# Nanobody mutations against a bacterial RNA polymerase sigma factor

Target, a bacterial RNA polymerase sigma factor: DDLTLQEALNGFLGMLGEEKRNIFLRRYWYLDSVAEIAKRFGVSQSKVKTTLFRIRKQLREYLRKEGYTV

Starting nanobody, numbered sequentially along the chain: QVQLVESGGGLVQAGGSLRLSCAASGATSGLYSITWFRQAPGKEREFVAAVLWNGGSTTYLPSVKGRFTISRDNAKNTVYLQMSSLKPEDTAVYYCGGTKFSLEDGVLFPAYWGQGTQVTVSS

Predicted complex (target, then binder):
Amino acid sequence: DDLTLQEALNGFLGMLGEEKRNIFLRRYWYLDSVAEIAKRFGVSQSKVKTTLFRIRKQLREYLRKEGYTV
Amino acid sequence: QVQLVESGGGLVQAGGSLRLSCAASGATSGLYSITWFRQAPGKEREFVAAVLWNGGSTTYLPSVKGRFTISRDNAKNTVYLQMSSLKPEDTAVYYCGGTKFSLEDGVLFPAYWGQGTQVTVSS
């Protein structure tokens, strides 16, 4: 069910606000470090870490709501 | 654990072509993306191209767009970087990296990296 999981992830990304989506993609698609992301968006590394943590929590909740087991 | 192994690098004349491979093995279920990046001596790591593992969506560094193509062979768990019209400035160690999602943890795992493959473009 990797195809189904990938579709769910793409849907989740579509629900994120632009800033959060860009931070997420920079970390997990472009493989930028937290430091690189912080520099790119003009924010602290702590804010980047907190933002990513919140996005991952939202993703977990979204996937559970869609029926995926963790 | 996912292991990523790059291959296909070498010495090539300017204008030439090479095809790099990134073979994924081990627990590849849940891979989210594969990304090629490169690093020349004394320079920072540079994003080159990325593809979503299952979705096929791709993205490219503007300076390589039109010259490089990233693709995936689902049957072989392998991502390719086809490089053409190579220039001396493309000389670097090329790495593939990946991110994996774990349903048990409900999170994306940190990137996995291969050991790198050297590409040298002579003038």

All structures and binding effects here are computational predictions, with no experimental measurements involved.

## Round 1: Leu31Arg and Leu103Arg

Q: What do Leu31Arg in CDR1 and Leu103Arg in CDR3 do to the starting design, our first baseline?

A: The modelled interface deteriorates sharply. The nanobody's Leu31 makes no lasting contact, but its Leu103 rests against target Leu5. The variant cannot be placed reliably, so its contacts are unknown. A charge may suit that greasy neighbour poorly.

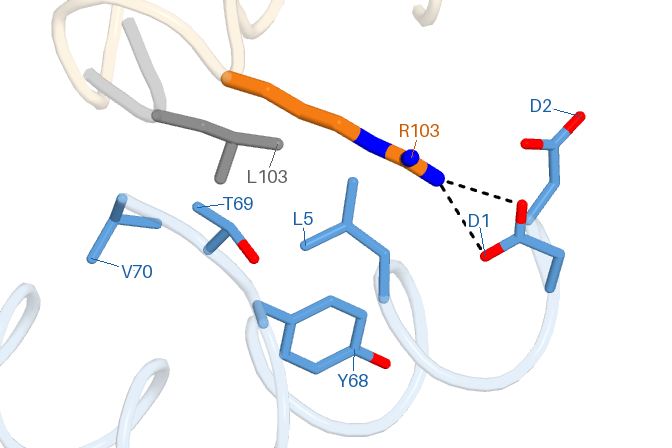
Leu103Arg near target Leu5, Tyr68 and Val70, with the old side chain gray, the new one orange and target residues blue. Here and below, any dashes link polar atoms that lie close in one sampled model; the discussion ignores those that don't recur across predictions.

## Round 2: Asn54Thr and Gly97Tyr

Q: How does Asn54Thr in CDR2 fare alongside Gly97Tyr in CDR3?

A: The pair is predicted to destabilize the complex severely. In the baseline, Asn54 touches target Asp2 and Gly97 grazes target Leu31. No dependable binding position emerges. There may be too little room for a ring in place of glycine.

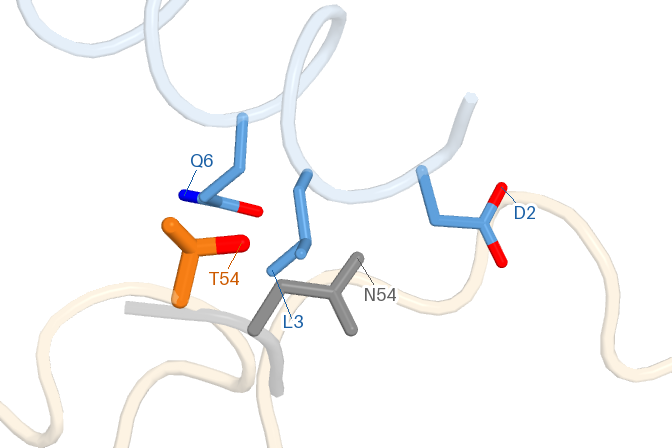
Asn54Thr, overlaid on the baseline pose, near target Asp2, Leu3 and Gln6.

## Round 3: Leu52Met and Pro110Leu

Q: What follows from Leu52Met in CDR2 and Pro110Leu in CDR3?

A: The modelled interface holds about level, and the baseline stays. Flexible Met52 keeps leucine's contact with target Trp29 and reaches target Gln6, while Leu110 loses proline's faint touch on target Arg27. Elsewhere, gains such as a hydrogen bond from Asn54 to target Gln6 may be offset by Leu108 leaving target Phe24 and Tyr28.

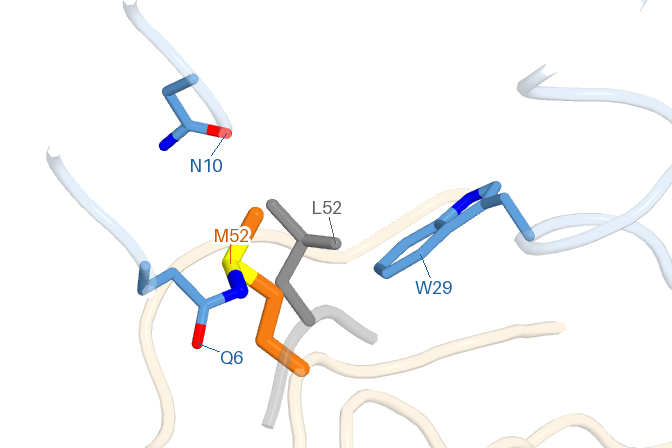
Leu52Met beside target Gln6, Asn10 and Trp29.

## Round 4: Leu52Phe, Gly97Asp and Leu108Pro

Q: What happens with Leu52Phe, Gly97Asp and Leu108Pro together?

A: A large destabilization is predicted. The baseline's Leu52 meets target Trp29, Gly97 sits by target Leu31, and Leu108 covers target Phe24 and Tyr28. The variant's placement is uncertain. Proline could distort CDR3, or aspartate could bury a charge.

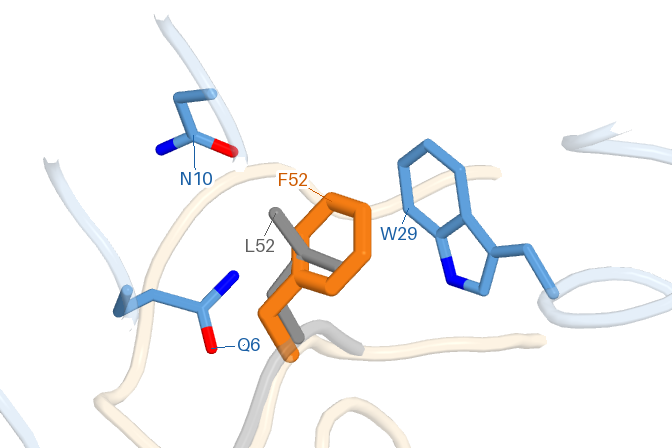
Leu52Phe, overlaid on the baseline pose, with target Gln6, Asn10 and Trp29.

## Round 5: Phe101Asn and Leu103Ile

Q: How does CDR3 respond to Phe101Asn and Leu103Ile?

A: The modelled interface deteriorates badly. Both original residues lean on target Leu5, and Phe101 also reaches target Leu63. No trustworthy pose results. Polar asparagine is a plausible cause, being a poor partner for leucines, though isoleucine's branching could also matter.

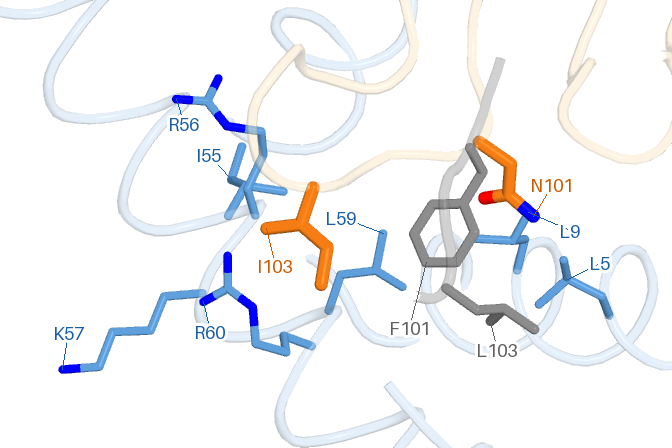
Leu103Ile and Phe101Asn, overlaid on the baseline pose, near target Leu5, Leu9 and Leu59.

## Round 6: Ser57Thr, Thr58Leu and Thr59Met

Q: What is the effect of Ser57Thr, Thr58Leu and Thr59Met in CDR2?

A: They are predicted to destabilize the complex. The baseline's Ser57 and Thr58 only brush target Trp29, while Thr59 lies against target Trp29 and Tyr30. With the new arrangement unresolved, one can only infer that larger side chains may crowd these rings.

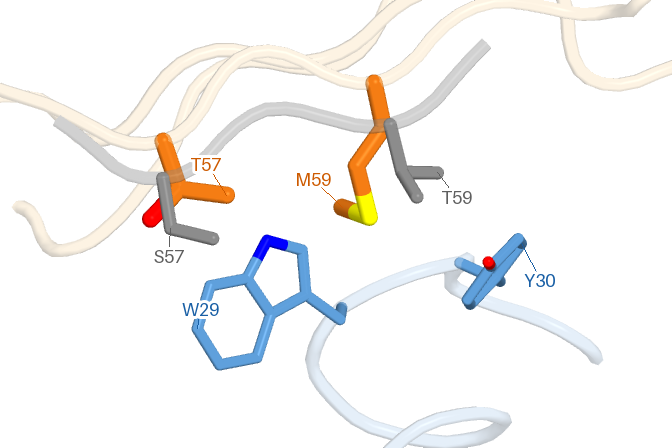
Thr59Met and Ser57Thr beside target Trp29 and Tyr30.

## Round 7: Tyr32Thr and Phe101Ala

Q: What comes of Tyr32Thr in CDR1 with Phe101Ala in CDR3?

A: The modelled interface deteriorates greatly. In the baseline, Tyr32 contacts target Leu9, and Phe101 contacts target Leu5 and Leu63. The variant finds no convincing position. Removing both rings probably leaves this hydrophobic surface poorly covered.

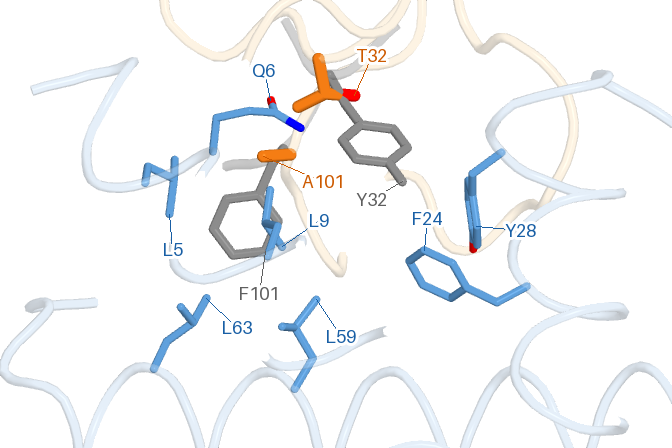
Phe101Ala and Tyr32Thr, overlaid on the baseline pose, near target Leu5, Leu9 and Leu63.

## Round 8: Phe101Trp, Glu104Phe and Leu108Ala

Q: How do Phe101Trp, Glu104Phe and Leu108Ala affect the complex?

A: They are predicted to destabilize it heavily. The original Phe101 meets target Leu5 and Leu63, Glu104 skims target Val70, and Leu108 meets target Phe24 and Tyr28. The new contacts cannot be established. Tryptophan may be too bulky, or alanine too short.

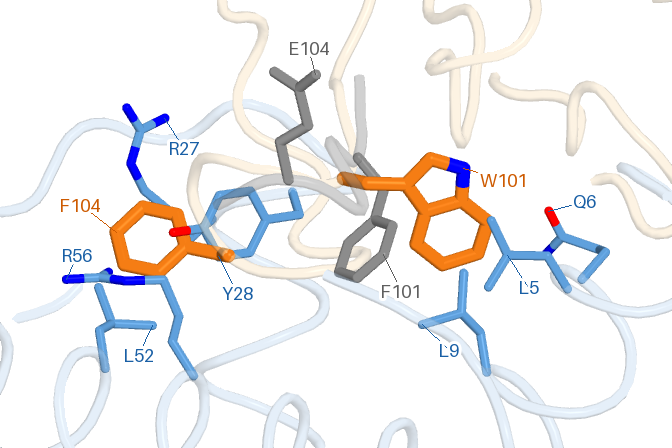
Phe101Trp and Glu104Phe, overlaid on the baseline pose, near target Leu5, Tyr28 and Arg56.

## Round 9: Phe101Gln, Leu103Tyr and Ala111Ser

Q: Where do Phe101Gln, Leu103Tyr and Ala111Ser lead?

A: To a far poorer modelled interface. All three original residues touch target leucines: Phe101 at Leu5 and Leu63, Leu103 at Leu5, and Ala111 at Leu31. The variant has no reliable pose. Each mutation adds a polar group, which may be costly to bury there.

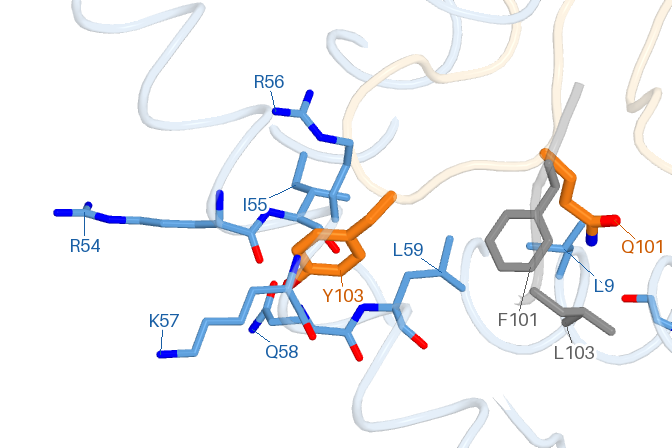
Leu103Tyr and Phe101Gln, overlaid on the baseline pose, near target Leu5, Leu9 and Leu59.

## Round 10: Ile34Met and Phe101Leu

Q: What does Ile34Met in CDR1 do when paired with Phe101Leu?

A: The modelled interface deteriorates. The nanobody's position 34 stays off the target either way. Leu101 keeps target Leu5 but loses target Leu63, while Phe109 replaces Leu108 on target Phe24 and Tyr28 and also reaches target Leu9. The loop appears to shift, but neither mutation can be singled out.

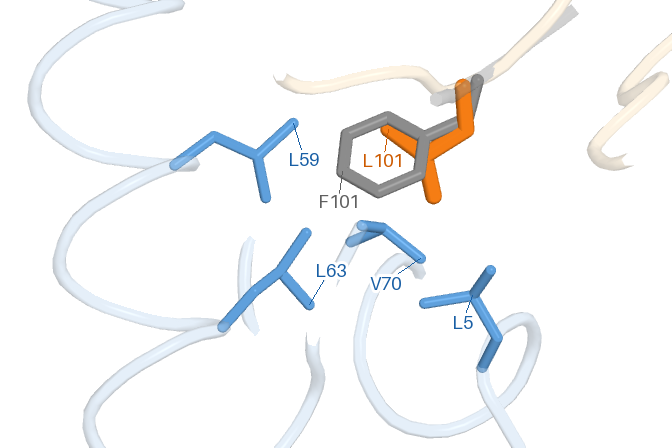
Phe101Leu with target Leu5, Leu59, Leu63 and Val70.

## Round 11: Tyr32Trp, Ser33Ala and Asp105Gly

Q: What results from Tyr32Trp and Ser33Ala in CDR1, plus Asp105Gly in CDR3?

A: They are predicted to stabilize the complex, and all three enter the baseline. Where Tyr32 touched only target Leu9, Trp32 also reaches target Leu13, Phe24, Tyr28 and Trp29. Ala33 retains serine's contact with target Trp29. Gly105 gives up a backbone hydrogen bond to target Arg60, and framework Trp113 now meets target Leu31. The broad indole ring plausibly fills a hydrophobic hollow, although its share of the gain is not isolated.

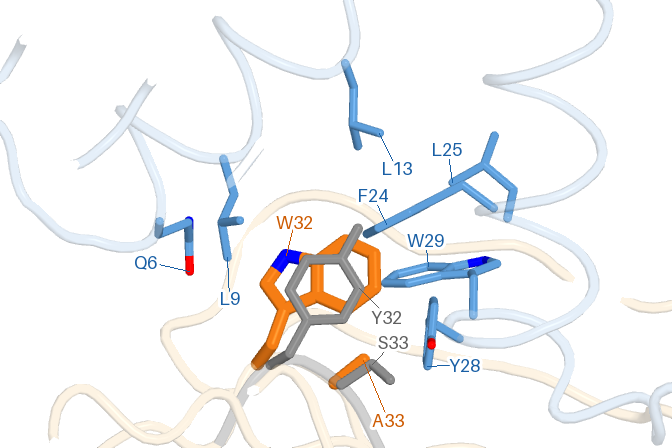
Tyr32Trp and Ser33Ala among target Leu9, Leu13, Phe24, Tyr28 and Trp29.

## Round 12: Thr59Arg, Phe101Ser and Ala111Met

Q: How does the new baseline take Thr59Arg, Phe101Ser and Ala111Met?

A: Its modelled interface deteriorates steeply. Beforehand, Thr59 hydrogen-bonds to target Trp29 and touches target Tyr30, Phe101 contacts target Leu5, Leu59 and Leu63, and Ala111 grazes target Leu31. No credible pose follows. Arginine may disrupt the hydrogen bond, and serine offers the leucines little nonpolar surface.

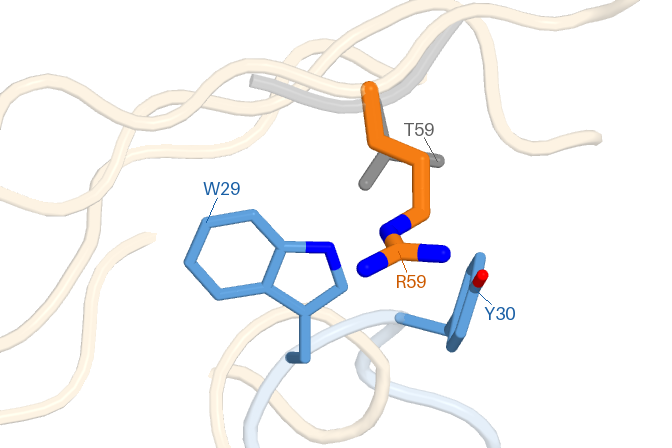
Thr59Arg, overlaid on the baseline pose, beside target Trp29 and Tyr30.

## Round 13: Thr58Asn, Thr59Leu and Phe109Trp

Q: What about Thr58Asn, Thr59Leu and Phe109Trp?

A: The set is predicted to destabilize the complex strongly. The baseline's Thr58 brushes target Trp29, Thr59 hydrogen-bonds to it, and Phe109 has no consistent target contact. The variant's position is uncertain. Leucine lacks the hydroxyl of Thr59, which may be part of the cost.

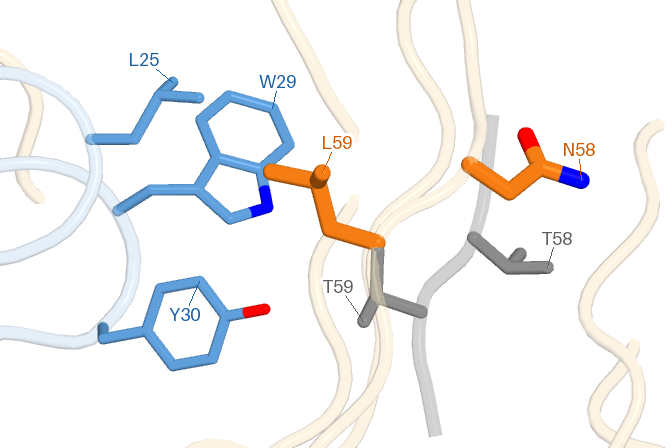
Thr59Leu and Thr58Asn near target Leu25, Trp29 and Tyr30.

## Round 14: Gly98Glu and Leu108Phe

Q: What do Gly98Glu and Leu108Phe bring to CDR3?

A: A major deterioration of the modelled interface. Phe108 keeps leucine's contacts with target Phe24 and Tyr28 and adds target Leu9 and Leu59. Glu98 loses only glycine's slight touch on target Leu31. These contacts do not explain the result, though replacing glycine might strain the loop.

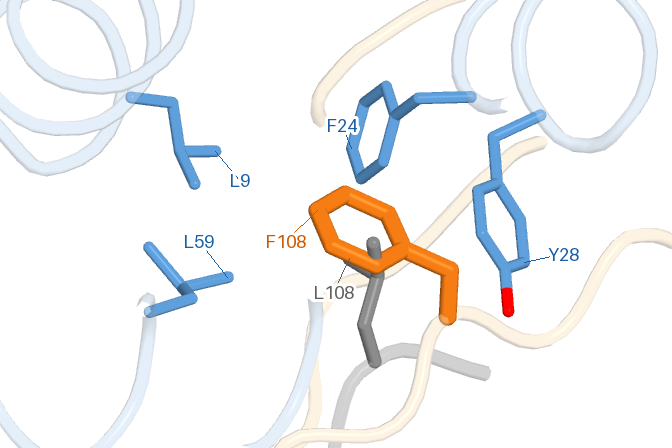
Leu108Phe among target Leu9, Phe24, Tyr28 and Leu59.

## Round 15: Asn54Trp, Gly105Tyr and Phe109Leu

Q: How do Asn54Trp, Gly105Tyr and Phe109Leu turn out?

A: They are predicted to leave the complex much less stable. In the baseline, Asn54 skims target Gln6, Gly105 skims target Arg60, and Phe109 makes no lasting contact. The variant cannot be positioned with confidence. Large rings may not fit at these edges.

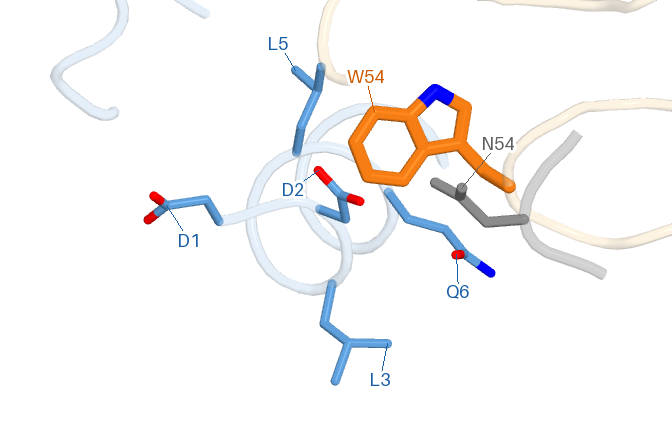
Asn54Trp near target Asp2, Leu5 and Gln6.

## Round 16: Phe101Leu and Phe109Ile

Q: What happens when Phe101Leu accompanies Phe109Ile?

A: The modelled interface improves, and both mutations join the baseline. Leu101 keeps target Leu5 and trades target Leu59 and Leu63 for Leu9. Ile109 engages target Phe24 and Tyr28, taking over from Leu108, while Val107 gains target Leu59, Arg60 and Leu63. The smaller side chains may let CDR3 settle more closely. Phe101Leu was also part of the poorer round 10 variant, so its value may depend on the surrounding residues.

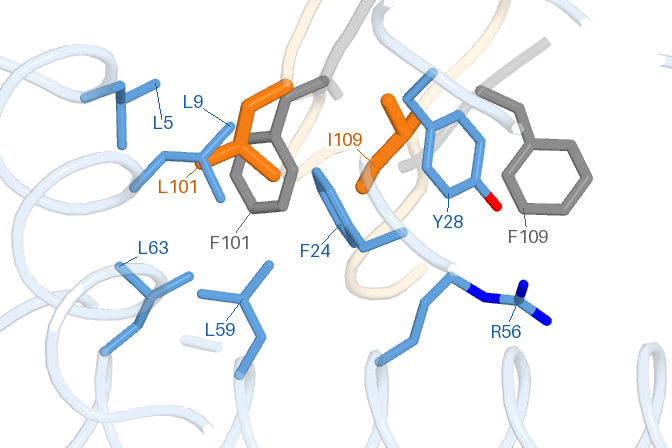
Phe101Leu and Phe109Ile near target Leu5, Leu9, Phe24 and Tyr28.

## Round 17: Trp32Tyr and Ile109Leu

Q: What is the result of Trp32Tyr with Ile109Leu?

A: The pair is predicted to destabilize the complex substantially, so the baseline stands. Tyr32 retains target Leu9 and a hydrogen bond to target Asn10, but loses tryptophan's contacts with target Gln6, Leu13, Phe24, Tyr28 and Trp29. Leu109 still meets target Phe24 and Tyr28, while Val107 loses target Leu63. The smaller ring at 32 is the likelier cause, though it is not tested alone.

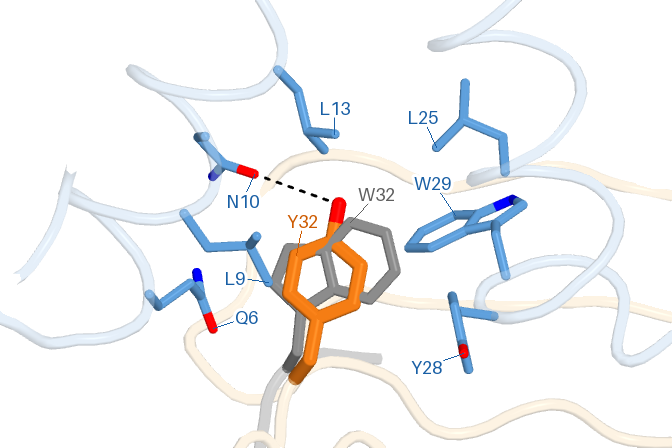
Trp32Tyr among target Leu9, Asn10, Leu13, Tyr28 and Trp29.

## The final design

The round 16 design is the best overall, carrying Tyr32Trp, Ser33Ala, Phe101Leu, Asp105Gly and Phe109Ile. Its modelled interface is far better than the starting one and is predicted with moderate confidence.

Final sequence: QVQLVESGGGLVQAGGSLRLSCAASGATSGLWAITWFRQAPGKEREFVAAVLWNGGSTTYLPSVKGRFTISRDNAKNTVYLQMSSLKPEDTAVYYCGGTKLSLEGGVLIPAYWGQGTQVTVSS

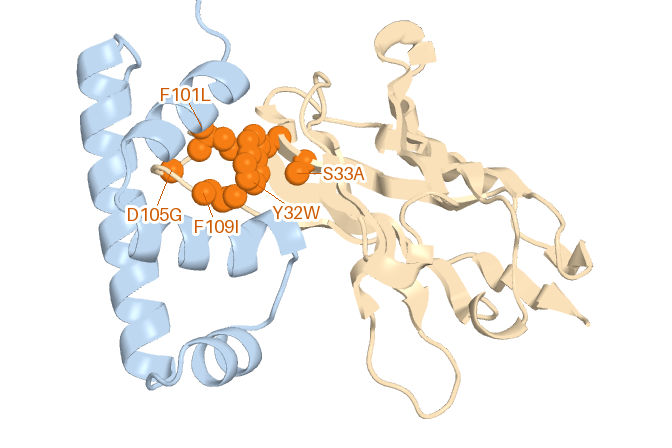
The final complex, with the target pale blue, the nanobody pale orange and the mutated side chains as orange spheres.

## What this target wants

The predictions favor hydrophobic coverage of the target's helical face. At nanobody position 32 they favor tryptophan, spanning target Leu9, Leu13, Phe24, Tyr28 and Trp29. In CDR3 they favor an aliphatic set: Leu101 and Leu103 on target Leu5, Val107 on target Leu59 and Leu63, and Ile109 on target Phe24 and Tyr28.

Around target Trp29, the favored design keeps small Ala33 and Ala50, hydrophobic Leu52 and hydrogen-bonding Thr59. Its Thr35 and Thr99 bond to the backbone of target Trp29 and Tyr28, respectively. Framework Phe37, Phe47 and Trp113 cover target Tyr30 and Leu31, and Arg45 forms a salt bridge with target Glu36.

The predictions disfavor variants with polar or tiny residues at nanobody position 101, larger residues at 59, or replacements for Gly97 and Gly98. Every round combines mutations, so these preferences remain inferences about the individual positions.